Mutations in a three-helix minibinder against a ribbon-helix-helix domain protein

The target is a predicted DNA-binding protein with a ribbon-helix-helix domain, from Poribacteria bacterium.
Target sequence: MASSLKPVTFKVTQQQLDWLEQESEKTGLNKVEIVRRALDDYKDVQAEKEQSQYFTLQQQQNIKIMAKMQNISEAEVIRKAVERETRFIAKSQKRRS
Starting binder sequence: SIREEIYDLLDDILHLQLKINILLAKIEKSDGDFSGIEKRLNFLNRQLQDIFTYIFINVDKIDKKELEKLEEEVDEIEEAIEEVDIEVEDEIN

Predicted complex (target, then binder):
């Protein structure tokens, strides 16, 4: 049983709607698909900003490789690496008590 | 599965590279002479990257015995990073 698409309702400006209608006509994509791609792009930009703060260019390439190997997002790769840091912190705190 | 264990090891490698980056940032912000520690951290990061590259190239060929050897190598690097982490904390505090 797979969960695929969830309904959501929100308002956009008239300028945004006009742009969506123009882009839909130019590309042949329906408006919902354009919005989904825009959300994915925004997510990728946020992940890229976070990567550049913490990882070298080589390590950013490592993240891309890991994402492809596991068929998961780069954001998920980073989340898993952060969760492992939390585990090490717990070990250090145990020693101080 | 062995494939899941390989992915776990890659996660460990990325995590340790992040820890090294955090330590290097701490050193950069402090006034002390950390040139020896910095060289040590860069060396450990290079070792981690070499292991990552090896695993990536050979992912379909790594058996359980070789995976265990790679895990031991990463464990030794983790111990070395922990020793550096302690040394950095002592110097800053």
């Amino acid at each position: 049983m797979a969960s695929s698409l969830k309904p959501v309702t929100f308002k956009v400006t008239q300028q945004q709607l006009d742009w969506l209608e123009q882009e839909s006509e130019k590309t042949g994509l329906n408006k919902v698909e354009i919005v989904r791609r825009a959300l994915d792009d925004y997510k990728d930009v946020q992940a890229e900003k976070e990567q550049s703060q913490y990882f070298t260019l080589q390590q950013q390439q490592n993240i891309k490789i890991m994402a492809k190997m596991q068929n998961i997002s780069e954001a998920e790769v980073i989340r898993k690496a952060v969760e492992r840091e939390t585990r090490f912190i717990a070990k250090s705190q145990k020693r101080r008590s | 599965s062995i494939r899941e264990e390989i992915y776990d090891l890659l996660d460990d490698i990325l995590h340790l590279q992040l820890k090294i980056n955090i330590l290097l940032a701490k050193i950069e912000k402090s006034d002390g002479d950390f040139s020896g520690i910095e060289k040590r951290l860069n060396f450990l990061n290079r070792q981690l990257q070499d292991i990552f590259t090896y695993i990536f190239i050979n992912v379909d060929k790594i058996d359980k015995k070789e995976l265990e050897k790679l895990e031991e190598e990463v464990d030794e690097i983790e111990e070395a990073i922990e020793e550096v982490d302690i040394e950095v904390e002592d110097e800053i505090n």
All structures and outcomes described here are computed predictions; none comes from a binding assay.

In this binder, Q17L/L18T/N21H is predicted to reduce binding, and by a wide margin. The starting design, which serves as the first reference, places all three residues on helix 1. There Q17 touches target Q59 and hydrogen-bonds to target N62, L18 rests on target F55, and the side chain of N21 hydrogen-bonds to target Q59 and to the backbone of target Y54. The mutated complex is not modelled reliably enough to read new contacts. One plausible factor is that leucine cannot replace the hydrogen bond of Q17, but the three changes are not separated. The reference stays as it was.

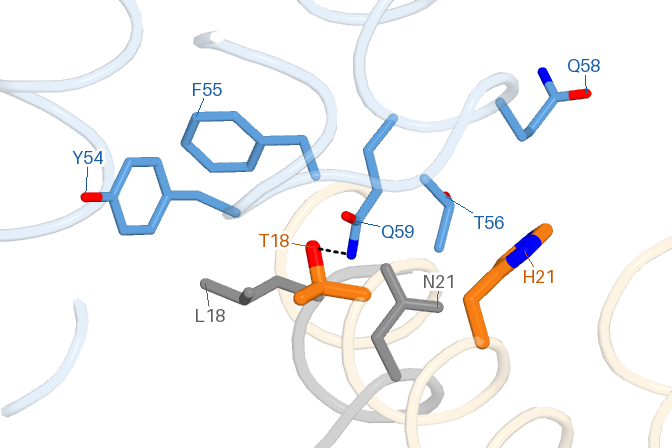
Close-up of L18T and N21H with target residues Y54, F55, T56, Q58 and Q59; the old side chains are gray, the new ones orange and the target blue. Throughout, dashed lines are the polar contacts of just the one model drawn; some don't hold up in repeat predictions, and the text doesn't count them.

Following L10F/D11N/L14R, the complex with the target is predicted to be far less stable. In the reference, L10 sits against target M66 and M69, D11 forms a salt bridge with target K80 and touches target R84, and L14 fills a greasy patch made by target F55, I63, M66 and A81. No trustworthy placement is obtained for the mutant. Arginine at position 14 would bring a positive charge to that nonpolar patch, which probably contributes, though the other two mutations may also matter. The design is not carried forward.

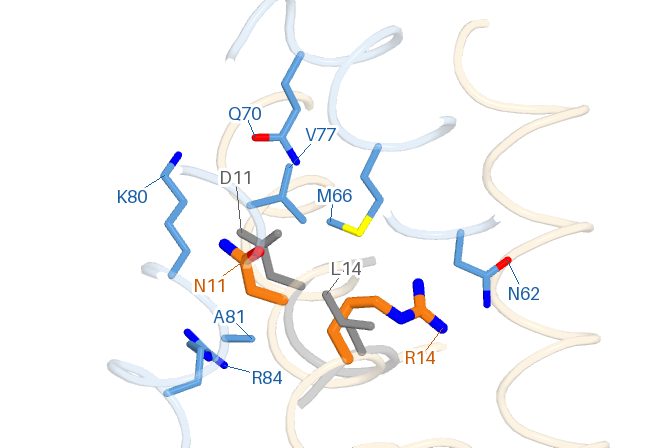
Close-up of L14R and D11N with target residues N62, M66, Q70, V77, K80, A81 and R84.

In this model, E79D appears to leave the binder no better or worse at binding the target. E79 lies on helix 3 and has no steady contact in the reference. The shorter aspartate forms a salt bridge with target R95, and D12 on helix 1 now touches target F88. Both residues are acidic, so the mutation adds no new charge, which may be why the extra contacts bring no predicted gain. The reference is kept.

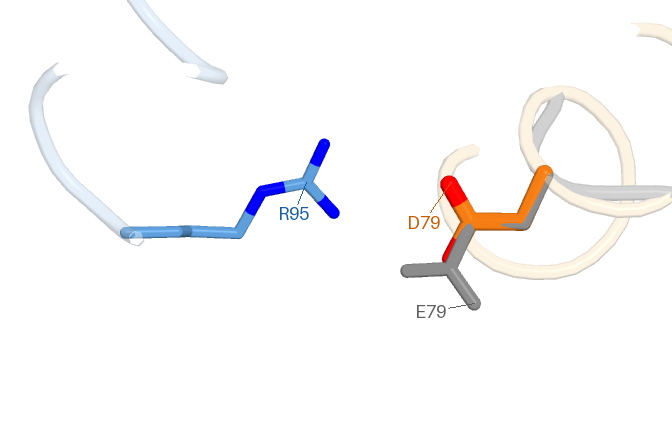
Close-up of E79D with target residue R95, the old binder laid onto the new pose.

As a result of L18Y/E83D, affinity toward the target is predicted to be gained. L18 on helix 1 reaches only target F55, whereas Y18 lies against target Y54, F55 and V82. Position 83, on helix 3, makes no steady contact with either residue. The contacts therefore point to the larger, aromatic side chain at position 18, which covers more of a largely nonpolar surface, although the two mutations are not tested apart. This design becomes the new reference, with both changes carried forward.

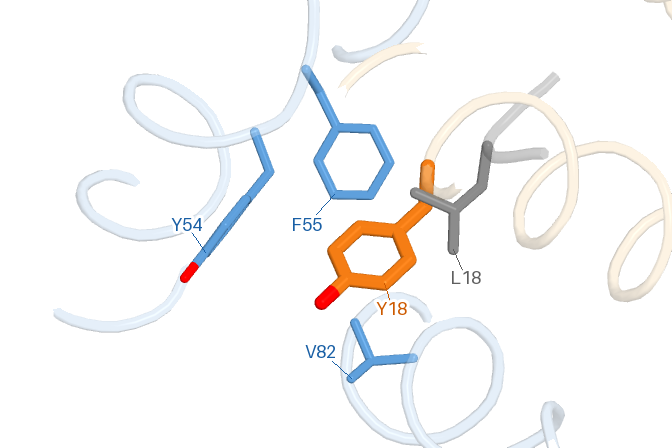
Close-up of L18Y with target residues Y54, F55 and V82.

The verdict on F52M is unchanged binding, as far as the model can tell. On helix 2, F52 packs against target N62, I65 and M66; M52 keeps only N62. Its neighbor F56 gains contacts with target N62, M66 and M69, while H15 and L16 lose target F88 and Q17 loses its hydrogen bond to target N62. The nonpolar contacts taken up by F56 plausibly offset those given up at position 52. The L18Y/E83D design remains the reference.

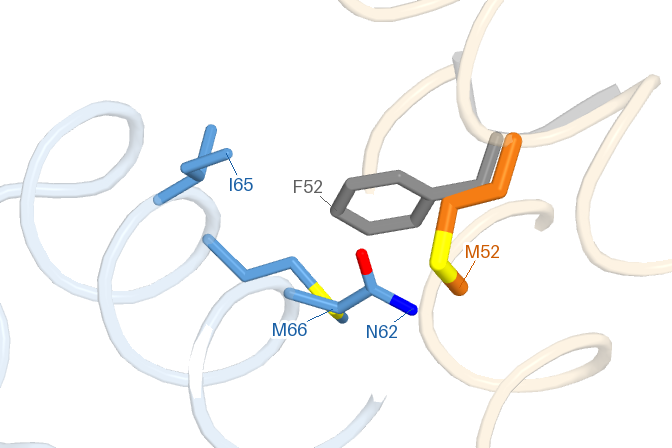
Close-up of F52M with target residues N62, I65 and M66.

The interface with the target after H15D/E78N/E79K is plausibly much less stable, according to the prediction. In the reference, the side chain of H15 hydrogen-bonds to the backbone of target A81 and lies against target R84 and F88. On helix 3, E78 touches target F88 and forms a salt bridge with target R95, which E79 only grazes. The mutant pose is too uncertain to interpret. A lysine at position 79 would be expected to repel R95, but the result belongs to all three mutations together. None is kept.

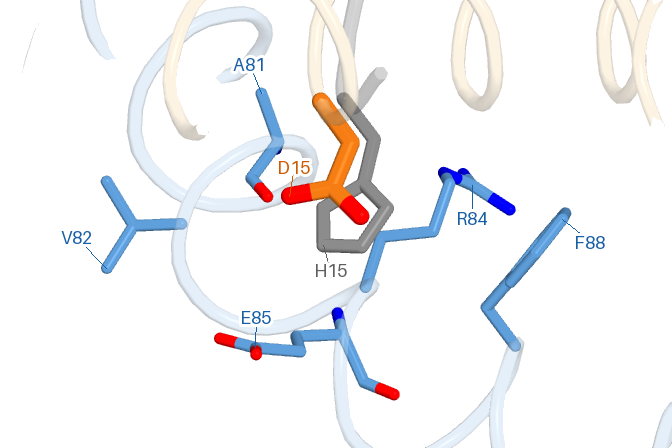
Close-up of H15D with target residues A81, V82, R84, E85 and F88.

In this binder, Q49M/E82D is predicted to reduce binding strongly. Q49, on helix 2, touches target Q58 and hydrogen-bonds to target N62. M49 still covers Q58 and adds target Q59, but the hydrogen bond is gone, as is the one from Q17 to N62. On helix 3, E82 has only a slight contact with target R96, and D82 has none. Methionine cannot satisfy a polar partner such as N62, which may account for part of the loss. The reference does not change.

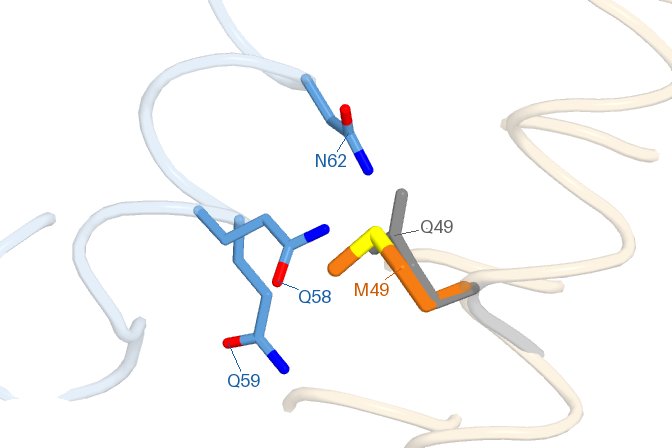
Close-up of Q49M with target residues Q58, Q59 and N62.

Following D11Q/D12I, the complex with the target is predicted to be equally stable. Both aspartates, on helix 1, form salt bridges in the reference: D11 with target K80 and R84, D12 with target R84 and R87. Q11 instead lies against target M66 and K80 and hydrogen-bonds to the backbone of target V77, while I12 packs on R84. A backbone hydrogen bond from D8 to R84 and the salt bridge from E78 to target R95 also disappear. New packing and polar contacts plausibly make up for the lost charge pairs. The design matches the reference but does not replace it.

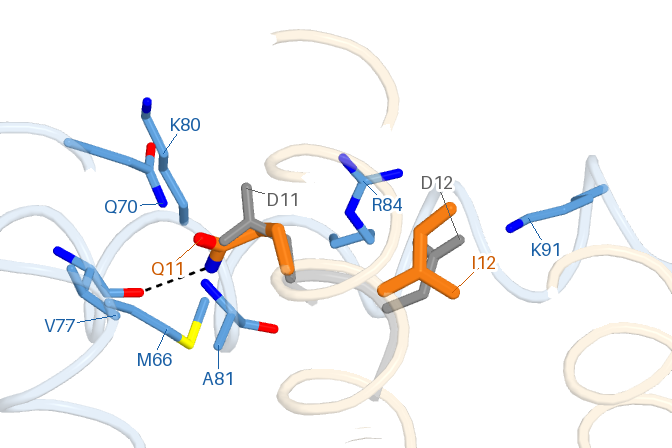
Close-up of D11Q and D12I with target residues M66, Q70, V77, K80, A81, R84 and K91.

In this model, N45Y/Q49H appears to leave the binder far worse at binding the target. Both residues belong to helix 2 and act through polar contacts: N45 hydrogen-bonds to target Q59, and Q49 hydrogen-bonds to target N62 while covering target Q58. The mutant gives no dependable pose. Tyrosine is much bulkier than asparagine and may not fit at position 45, but neither mutation is isolated. The reference stands.

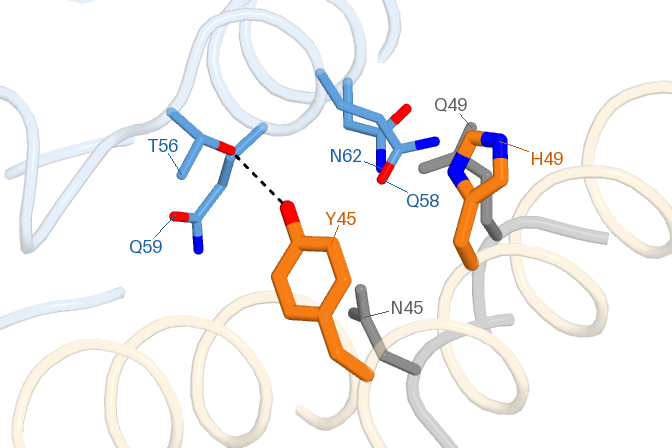
Close-up of Q49H and N45Y with target residues T56, Q58, Q59 and N62.

As a result of H15F, affinity toward the target is predicted to be gained. H15 hydrogen-bonds to the backbone of target A81 and touches target R84 and F88. F15 gives up that bond and spreads over target A81, R84, E85 and F88. Elsewhere, D11 gains contact with target K80, and E82 forms a salt bridge with target R95. As a single mutation, H15F can be credited with the change; the likely reason is that a nonpolar aromatic ring suits the surface around F88 better than histidine does. It joins L18Y/E83D in the new reference.

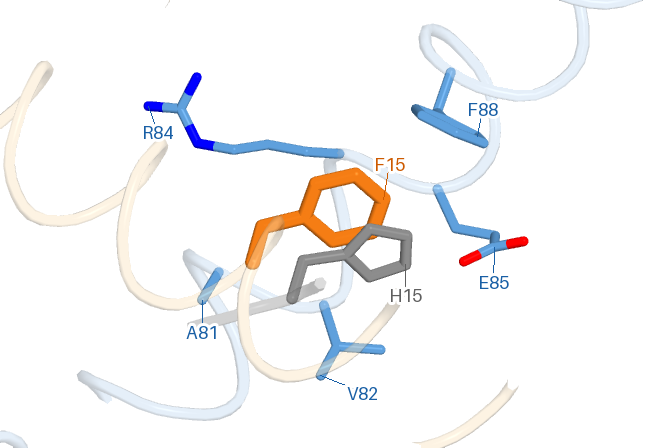
Close-up of H15F with target residues A81, V82, R84, E85 and F88.

The verdict on Y7L is reduced binding, again as a prediction. Near the start of helix 1, Y7 lies against target M69 and Q70, and its side chain hydrogen-bonds to the backbone of M69. L7 keeps both packing contacts but loses the hydrogen bond. R3 now hydrogen-bonds to the M69 backbone, while D11 loses target K80 and V59 loses M69. Because leucine has no polar group to replace the tyrosine hydroxyl, the missing bond is the likeliest cause. The mutation is not kept.

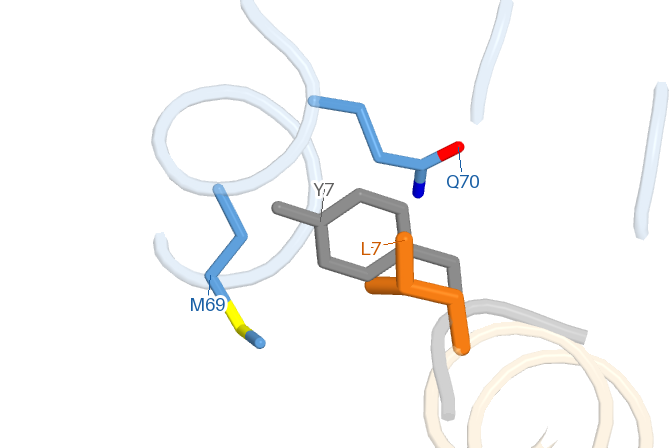
Close-up of Y7L with target residues M69 and Q70.

The interface with the target after Y7F/K19A is plausibly far less stable in the computed comparison. Y7 has the contacts just described, and K19, also on helix 1, forms a salt bridge with target E85 and touches target F88. The model does not settle on a clear arrangement for the mutant. Alanine removes the positive charge that pairs with E85, a probable handicap, but Y7F changes at the same time and the shares cannot be divided. The reference is retained.

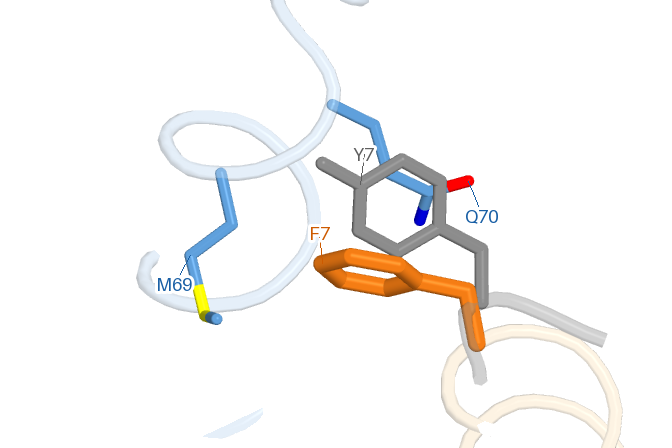
Close-up of Y7F with target residues M69 and Q70.

In this binder, Y7F/D11N is predicted to reduce binding by a large amount. F7 still covers target M69 and Q70 but, without the hydroxyl, loses the hydrogen bond to the M69 backbone. N11 exchanges the salt bridges of D11 with target K80 and R84 for contact with target M66. F56 gains M69, but L10 loses it, D12 loses its salt bridge with target R87, and L14 loses M66. The missing hydroxyl at position 7 is a plausible contributor; the pair does not show how much N11 adds. Neither mutation is carried forward.

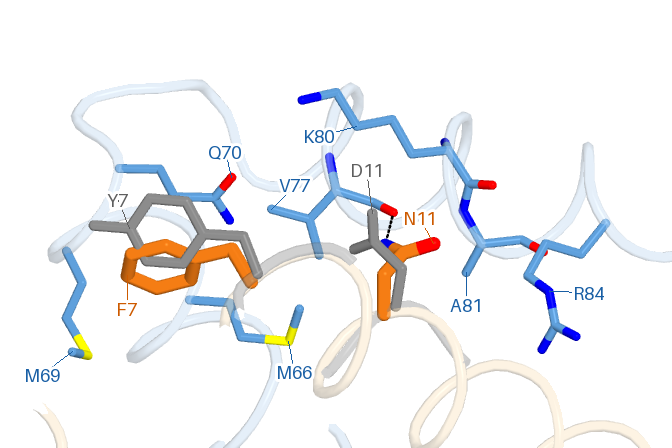
Close-up of D11N and Y7F with target residues M66, M69, Q70, V77, K80, A81 and R84.

Following L14F/E78M/D83Y, the complex with the target is predicted to be much less stable. F14 keeps the contacts of L14 with target F55, I63, M66 and A81 and adds target Q59. On helix 3, M78 touches target F88 and K91 but loses the salt bridge of E78 with K91, and Y83 loses that of D83 with target R95. N21 gains target T56 and F56 gains target M69, whereas Y7 loses M69, Q17 loses Q59 and Y18 loses target Y54. Removing two acids that face basic residues probably hurts, though the bulkier F14 may also disturb its neighbors. The reference is unchanged.

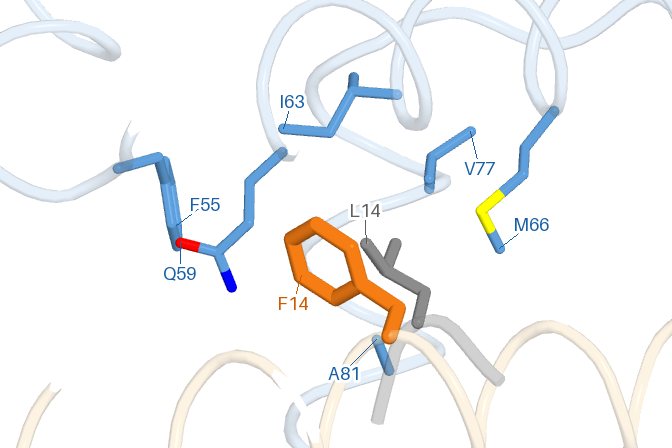
Close-up of L14F with target residues F55, Q59, I63, M66, V77 and A81.

In this model, D12Y/F52L/I81V appears to leave the binder worse at binding the target. Y12 touches target R84 and R87 but cannot form the salt bridges D12 makes with them. L52 keeps only target N62, losing I65 and M66, while F56 gains N62, M66 and target M69. V81, on helix 3, still rests on target F88. D11 loses contact with R84, and Q17 loses its hydrogen bond to N62. Similar losses at positions 12 and 52 are tolerated in other designs, so the contacts do not clearly explain this result. The reference stays in place.

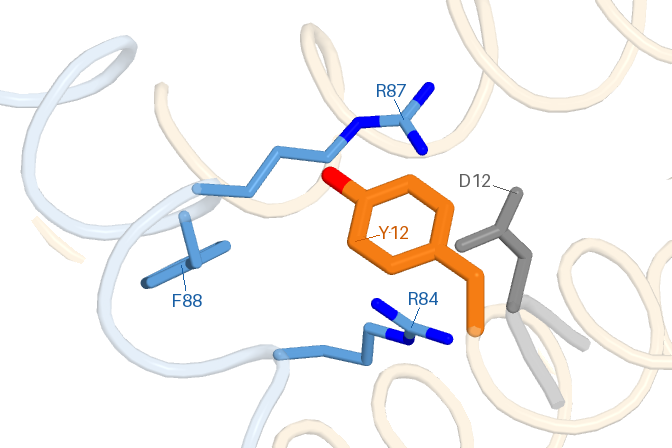
Close-up of D12Y with target residues R84, R87 and F88.

As a result of N21Q/V59F, affinity toward the target is predicted to be lost, and heavily. N21 hydrogen-bonds to target Q59 and to the backbone of target Y54; Q21 makes neither bond and only touches target T56. On helix 2, F59 meets target M69 just as V59 does. The longer glutamine seems unable to reproduce the polar contacts of asparagine, though an effect of the bulkier F59 cannot be excluded. Neither mutation is adopted.

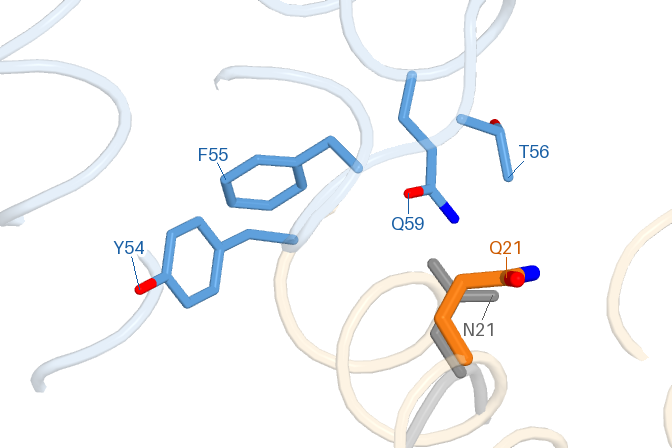
Close-up of N21Q with target residues Y54, F55, T56 and Q59.

The verdict on D11T/D12N/D85Y is improved binding by prediction. T11 gives up salt bridges with target K80 and R84 and lies against K80 and target A81. N12 loses its charge pairs with R84 and target R87 but hydrogen-bonds to R84. On helix 3, Y85 covers target F88 and S92, where D85 touches only F88. K19 also gains contact with target E85, E82 a salt bridge with target K91, and I86 contact with S92. An aromatic ring suits F88 better than an acid does, a likely part of the gain, but the three mutations are not separated. All three enter the new reference.

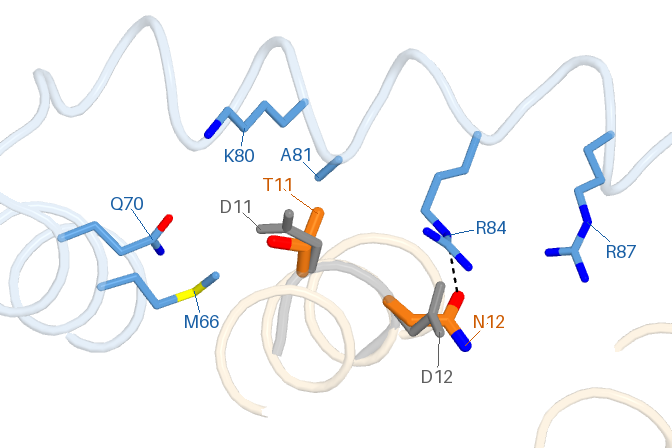
Close-up of D11T and D12N with target residues M66, Q70, K80, A81, R84 and R87.

The interface with the target after A25K is plausibly as stable as before, according to the model. A25, toward the end of helix 1, has no steady contact with the target, and K25 hydrogen-bonds to the backbone of target Q53. Holding a long, flexible lysine in place may cost about as much as this one bond returns. The mutation is not carried forward.

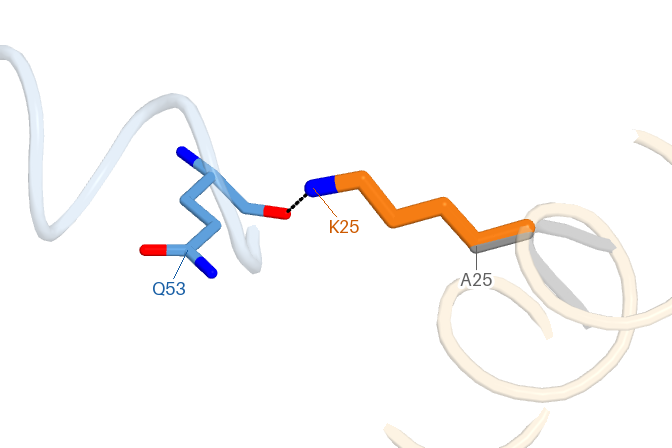
Close-up of A25K with target residue Q53.

The best design overall is therefore the reference carrying D11T, D12N, H15F, L18Y, E83D and D85Y. It is predicted to bind far better than the starting design.
Final binder sequence: SIREEIYDLLTNILFLQYKINILLAKIEKSDGDFSGIEKRLNFLNRQLQDIFTYIFINVDKIDKKELEKLEEEVDEIEEAIEDVYIEVEDEIN

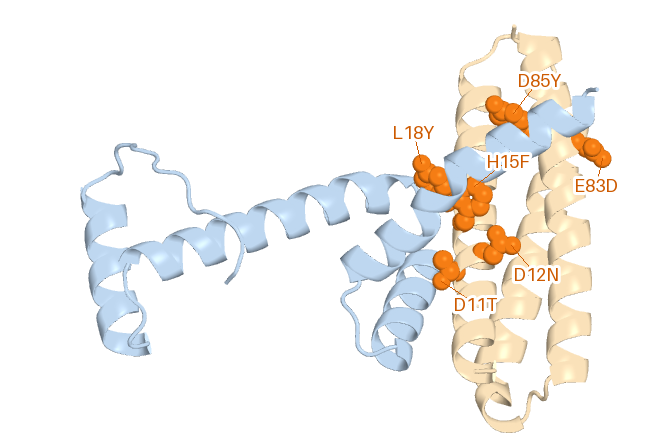
The whole final complex, with the target in pale blue, the binder in pale orange and the side chains that differ from the start shown as orange spheres.

Taken together, the predictions favor a binder whose first helix carries most of the interface. Position 15 needs a nonpolar aromatic side chain against target A81, R84, E85 and F88, the clearest lesson because H15F is tested alone. Position 18 appears to favor tyrosine against target Y54, F55 and V82. Position 7 favors tyrosine, which combines packing with a hydrogen bond to the M69 backbone: leucine alone is worse, and phenylalanine appears only in losing combinations. Leucine remains the safest choice at position 14, since arginine and phenylalanine both occur in designs that fail together with other changes.

Polar contacts matter too. N21, N45 and Q49 are best left alone, as every design that alters them is predicted to be far worse, always with another mutation present. At positions 11 and 12, by contrast, negative charge is not essential: glutamine with isoleucine is neutral, and threonine with asparagine belongs to an improved trio. On helix 2, position 52 tolerates methionine when F56 can take up contacts.

On helix 3, acids at positions 78, 79, 82, 83 and 90 suit the basic target residues K91, R95 and R96, while Y85 adds cover for target F88 and S92. What to avoid, on these predictions, is charge facing the nonpolar patch of F55, I63, M66 and A81, the loss of the tyrosine hydroxyl at position 7, and the replacement of several contact residues at once.